Interviewer: What chemical problem does this site on the molybdopterin synthase catalytic subunit pose?

Designer: Aromatic and aliphatic side chains lie among charged ones, across helices, strands and loops. A binder has to cover greasy surface while accommodating the charges beside it. The structures and rankings here come from computed predictions of the interface, with no affinity measured.

Interviewer: The target sequence is: MSRFRMASAPVDLNALREDLHLAEAGGFCTFEGWVRNRNEGRPVDGLEYESYEALAQLEGERIVAEALERFEISQAVAMHRTGSLKVGDVAVWIGVSAPHRDAAFRACRYIIDEIKHRVPVWKKEHYLDGDAEWVACHHCQTAPRASEAGAHDHDHGHDHGSCGHHHH

The starting design, a 75-residue minibinder, is: SEERLLRAGWQAAKLLLRIAREEKSEEAKEGAEIIAKKKMTPEEFYEFLYNFFSEHFPEYMDEAEEIVYEYLLKQ

In silico complex, binder last:
Amino acid sequence: MSRFRMASAPVDLNALREDLHLAEAGGFCTFEGWVRNRNEGRPVDGLEYESYEALAQLEGERIVAEALERFEISQAVAMHRTGSLKVGDVAVWIGVSAPHRDAAFRACRYIIDEIKHRVPVWKKEHYLDGDAEWVACHHCQTAPRASEAGAHDHDHGHDHGSCGHHHH
Amino acid sequence: SEERLLRAGWQAAKLLLRIAREEKSEEAKEGAEIIAKKKMTPEEFYEFLYNFFSEHFPEYMDEAEEIVYEYLLKQ
């Protein structure tokens, strides 16, 4: 029963929320990352997530444990999807229950920021106007993303975003 | 340790994903997938990297060997 999971299929998010509905908690904070219909200005119709699952699980479990140690929260859960996703699908979900709202907000923010930095995932965007491109989806300086690496882009390397931006 | 091997694997996978994007190489992408999915001993991992880069990406061999040195051998 891990508080962090890499999920290859859609997860029953209502069940996760219900497990976090604790009598002692006065606040609940959630973050949902959704697949967008654009990446770096280009239209997409979906993407594929892959991960280095053994390390992803280790890092994800540590992140949630750190949040439980650092913040006055009652429970926290996080999930990241792998496999094929379509526009609108939930790619990452975080839920935090706490006695009071401030800790819930801070822990939820901590968890998503640390997932983006530490959990080894990458994605292949399915662009409607061109080829599929693999992009590392983390904030630890993964090479594929143009904003930090200058990788190239087939066009003009315009991009404004670092891999830390969550425009997906 | 097992964690050190996982981290070396991730560094190697990141290198291969970068190569895959920059050179539009399916071989590099497949190499990253092998690393992510296959359980290897440190010796098997070193052998895999050496053989794979020798065959497909000899120009990146120094980087691949640096990963092994920094993450597995330098202790």

Take K24→Y. The binder's K24, in a loop, forms a salt bridge with the target's D131. What happens?

Designer: The mutation is predicted to weaken binding. Tyrosine finds no stable partner, the binder shifts, and its L6 loses the target's L55. Giving up the charge pair probably contributes.

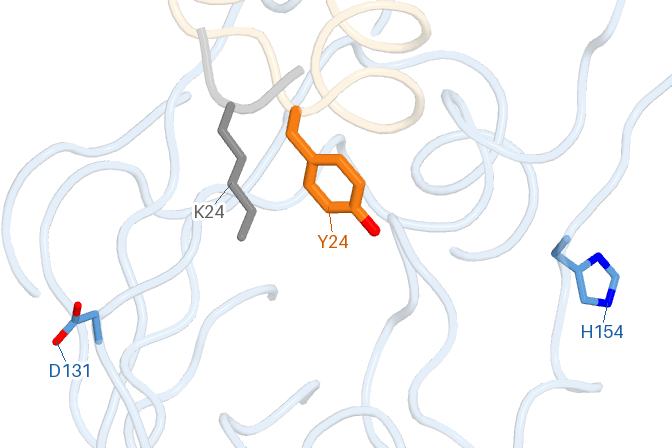
K24→Y near the target's D131 and H154, with the old side chain gray, the new one orange and target residues blue. The close-ups each come from a single predicted structure, whose polar contacts are dashed; some don't hold up in repeat predictions, and the text doesn't count them.

Interviewer: What about K29→R? That lysine, in the binder's second helix, pairs with the target's E50 and rests against W134.

Designer: It ranks about level with the start. Arginine keeps the salt bridge but loses W134, and the binder's A36 slips off the target's W122. Those losses apparently cost little.

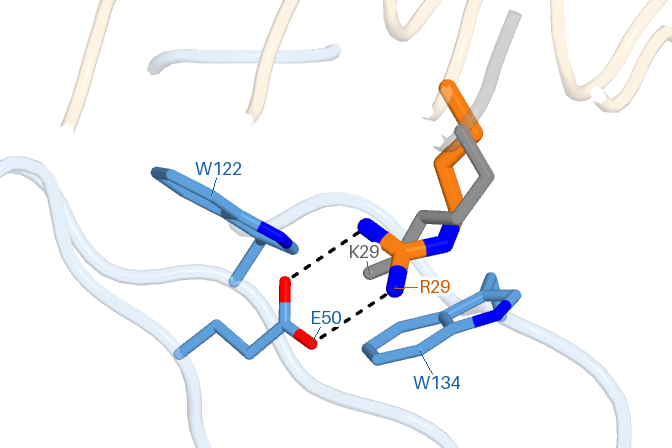
K29→R with the target's E50, W122 and W134.

Interviewer: And E3→M? In the first helix, E3 lies against the target's L58 and pairs with R62, close to the like-charged E59.

Designer: This design scores far below the start. Methionine still touches L58, but the salt bridge disappears and the binder moves. Pairing with R62 seems to outweigh any repulsion from E59.

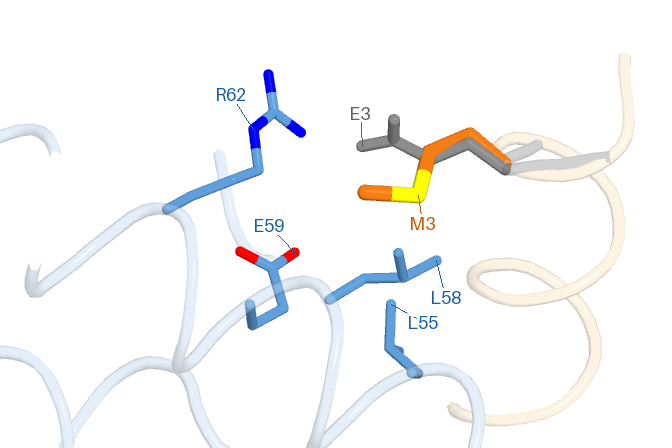
E3→M with the target's L55, L58, E59 and R62, the old binder laid onto the new pose.

Interviewer: How does R21→W fare? R21, also in the first helix, only grazes the target's E133, W134 and V135.

Designer: The change is predicted to be neutral. Tryptophan just brushes W134, while the binder's K29 leaves E50 and approaches the target's positive K124. The large ring apparently finds no snug fit.

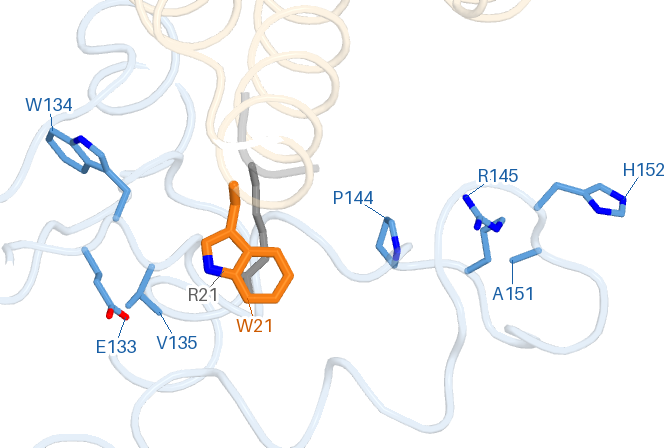
R21→W with target residues including E133, W134 and V135.

Interviewer: Suppose K29→N replaces the lysine that contacts E50 and W134?

Designer: The ranking hardly moves. Asparagine makes no salt bridge and only skims W134 in a shifted pose, suggesting that this charge pair is dispensable.

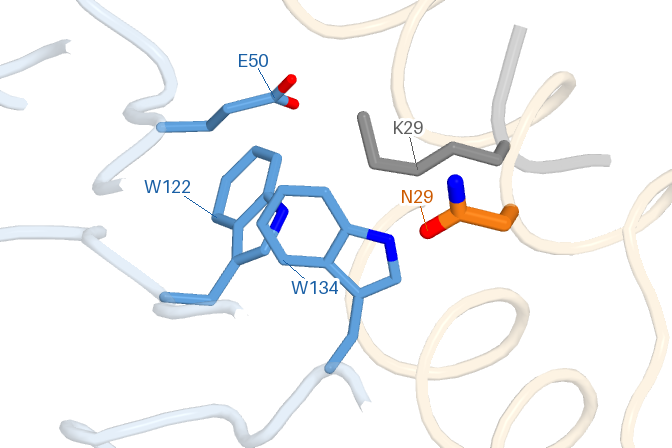
K29→N with the target's E50, W122 and W134.

Interviewer: And R21→Y, for the arginine that brushes E133 through V135?

Designer: It is predicted to strengthen binding, and becomes the current lead. Tyrosine settles against the target's W134, A136 and C163. As the binder repositions, its W10 and K14 reach the target's H139 and its L17 reaches C140, though A36 loses W122. Since tryptophan brought no gain, I infer that the ring's particular shape suits this loop.

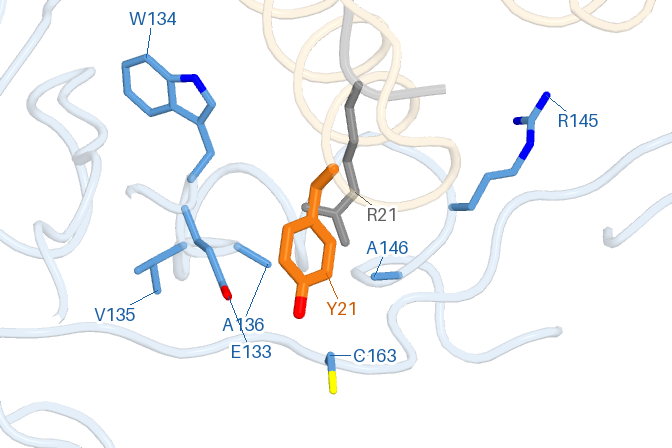
R21→Y with target residues including W134, V135, A136 and C163.

Interviewer: With Y21 in place, what does E22→H do? Its neighbour E22 has no lasting target contact.

Designer: The design ranks alongside the current lead, so E22 stays. Histidine hydrogen-bonds to the target's Q141 backbone and lies against T142, A143 and P144, and the binder's L17 and R18 gain contacts too. Why these bring no advantage is unclear.

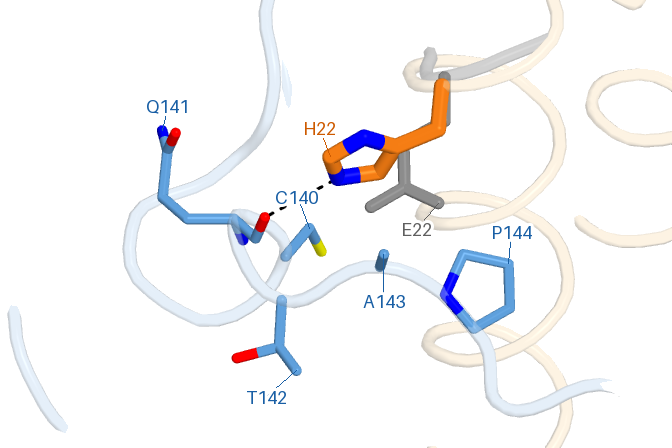
E22→H with the target's C140 through P144, the old binder laid onto the new pose.

Interviewer: What of R7→M? This first-helix arginine pairs with the target's E59 while sitting near the positive R62.

Designer: That is predicted to be deleterious. The binder shifts, and methionine holds no consistent contact. The attraction to E59 is probably worth more than relief from R62.

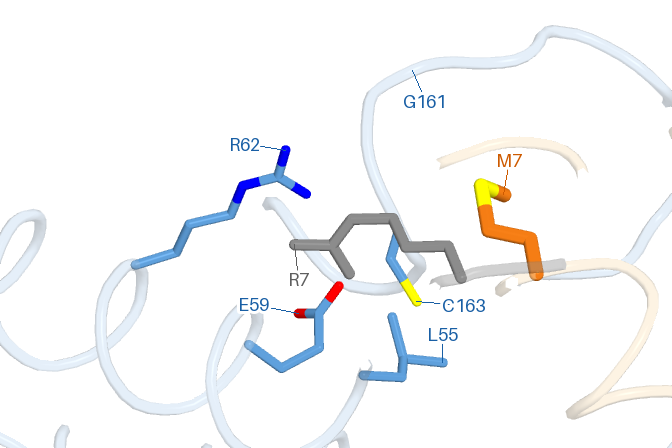
R7→M with target residues including L55, E59 and R62.

Interviewer: Consider Y21→H, where tyrosine rests against W134, A136 and C163.

Designer: It ranks worse than the current lead. Histidine only grazes E133 and W134, and the binder's L17 comes away from C140. The smaller, more polar ring likely covers this patch less well.

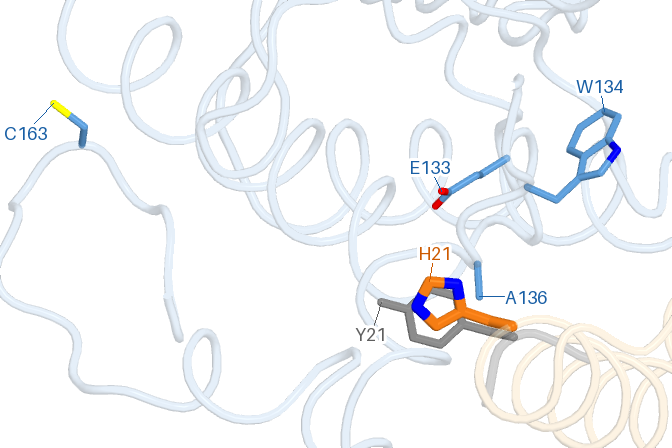
Y21→H with the target's E133, W134, A136 and C163.

Interviewer: E3→D shortens the acid that touches L58 and pairs with R62. What is the effect?

Designer: It is predicted to diminish binding. Aspartate keeps the R62 salt bridge but loses L58. Glutamate's extra methylene appears to let one side chain serve both partners.

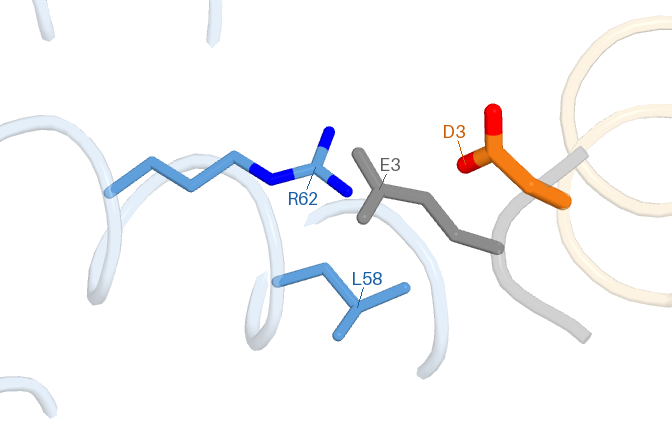
E3→D with the target's L58 and R62.

Interviewer: And A64→V? This alanine, in the binder's fourth helix, has no persistent contact with the target.

Designer: The design ranks far worse than the current lead, and the prediction yields no reliable placement for it. Interface contacts don't explain that. Branched valine might disturb the helix or the binder's core, but this is conjecture.

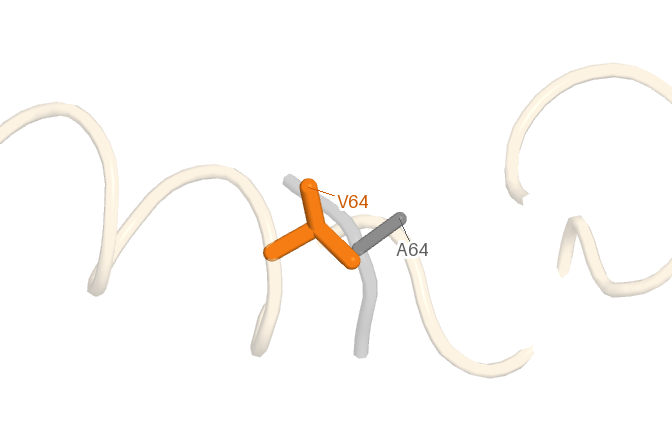
A64→V, with no target residue close enough to be drawn.

Interviewer: How about Y21→K, putting lysine where the ring meets W134, A136 and C163?

Designer: It scores below the current lead. In an altered pose, lysine pairs with the target's D159, and the binder's W10 loses H139. The new salt bridge seemingly cannot replace the ring's packing.

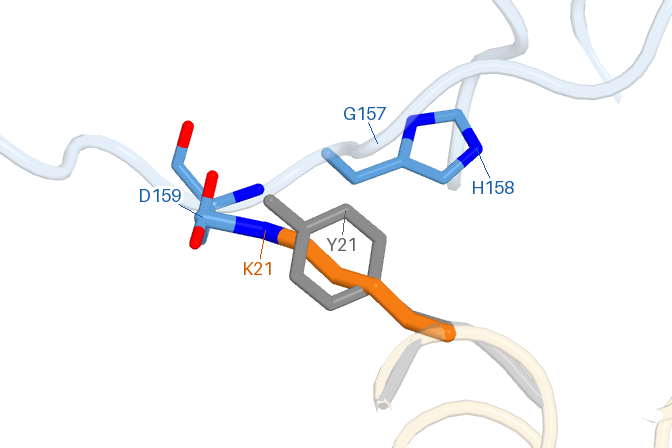
Y21→K with the target's G157, H158 and D159, the old binder laid onto the new pose.

Interviewer: And Y21→P, replacing that same ring against W134, A136 and C163?

Designer: Binding is predicted to weaken. Proline makes no lasting contact, and the binder's K29 separates from E50. Besides removing the ring, proline may distort the helix, since it lacks a backbone amide hydrogen.

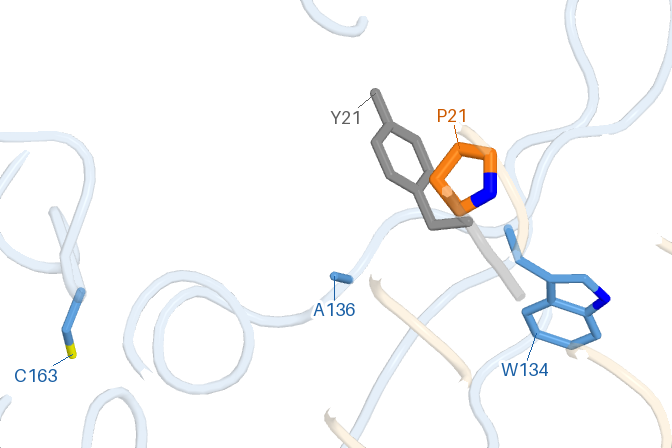
Y21→P with the target's W134, A136 and C163.

Interviewer: What happens with E22→T, at the glutamate that has no regular partner?

Designer: The predicted effect is neutral. Threonine also stays unengaged, while the binder moves and its L17 loses C140. Together with histidine, this suggests a tolerant position.

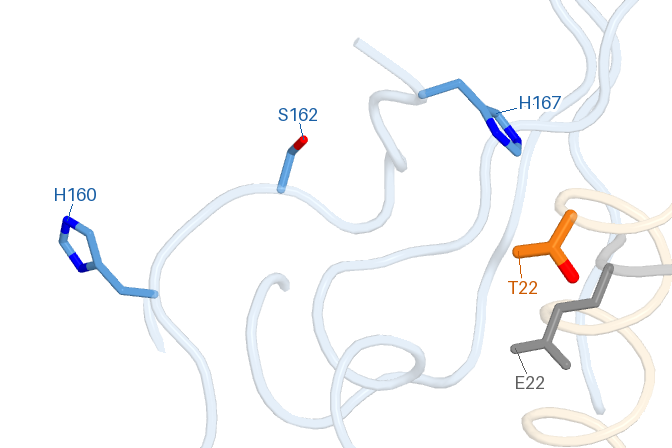
E22→T with the target's H160, S162 and H167.

Interviewer: E3→Q puts an amide in place of the acid that meets L58 and R62. How does it compare?

Designer: It falls far below the current lead in the ranking. Glutamine retains L58 but loses the salt bridge, and the binder's K29 drifts toward the like-charged K124. With the shape nearly unchanged, charge is the likely cause. Both uncharged replacements cost more than aspartate does.

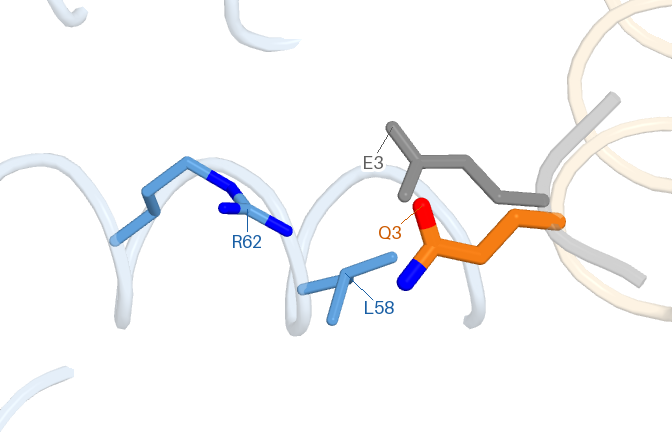
E3→Q with the target's L58 and R62.

Interviewer: And K29→Y, for the lysine that pairs with E50 and leans on W134?

Designer: This mutation is predicted to boost binding, and the design becomes the current lead. Tyrosine hydrogen-bonds to E50 and lies against W134, while the binder's Y21 gains V135 as the pose adjusts. Arginine and asparagine made little difference here, so the benefit plausibly comes from an aromatic face beside W134 with a hydroxyl for E50.

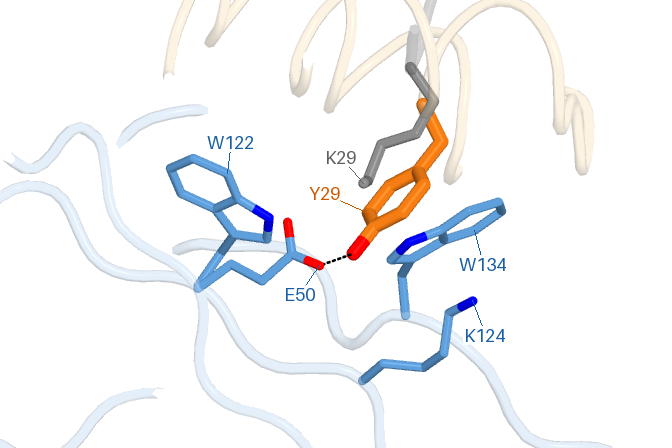
K29→Y with the target's E50, W122, K124 and W134.

Interviewer: Which design is best overall?

Designer: The one carrying R21→Y and K29→Y, which ranks far better than the start and has a confidently predicted interface.

Its sequence is: SEERLLRAGWQAAKLLLRIAYEEKSEEAYEGAEIIAKKKMTPEEFYEFLYNFFSEHFPEYMDEAEEIVYEYLLKQ

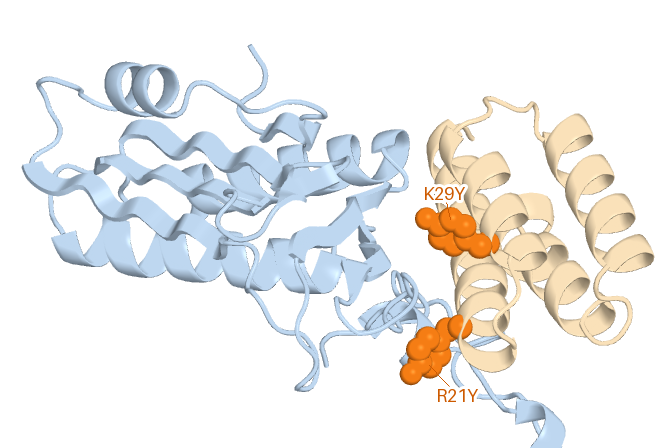
The whole final complex, with the target pale blue, the binder pale orange and the side chains that differ from the start as orange spheres.

Interviewer: So what does this target want from a binder?

Designer: The predictions favor a nonpolar centre with specific charge pairs beside it. The binder's L6, W10, L17 and A36 together cover the target's Y52, A54, L55, P120 and W122, and L6 also hydrogen-bonds to Y52 through the backbone. None of these is mutated, so their importance is inferred from contacts alone.

Binder position 3 favors glutamate, charged for R62 and long enough for L58. Position 7 favors keeping arginine opposite E59, and position 24 keeping lysine, which pairs with D131 in the starting design. Tyrosine is preferred at 21, finally resting against V135 and A136, and at 29, between E50 and W134. Position 22 tolerates some variation.

The predictions argue against neutralizing positions 3, 7 or 24, replacing Y21 with histidine, lysine or proline, or putting valine at 64. They also caution that extra contacts or a new salt bridge need not improve a design.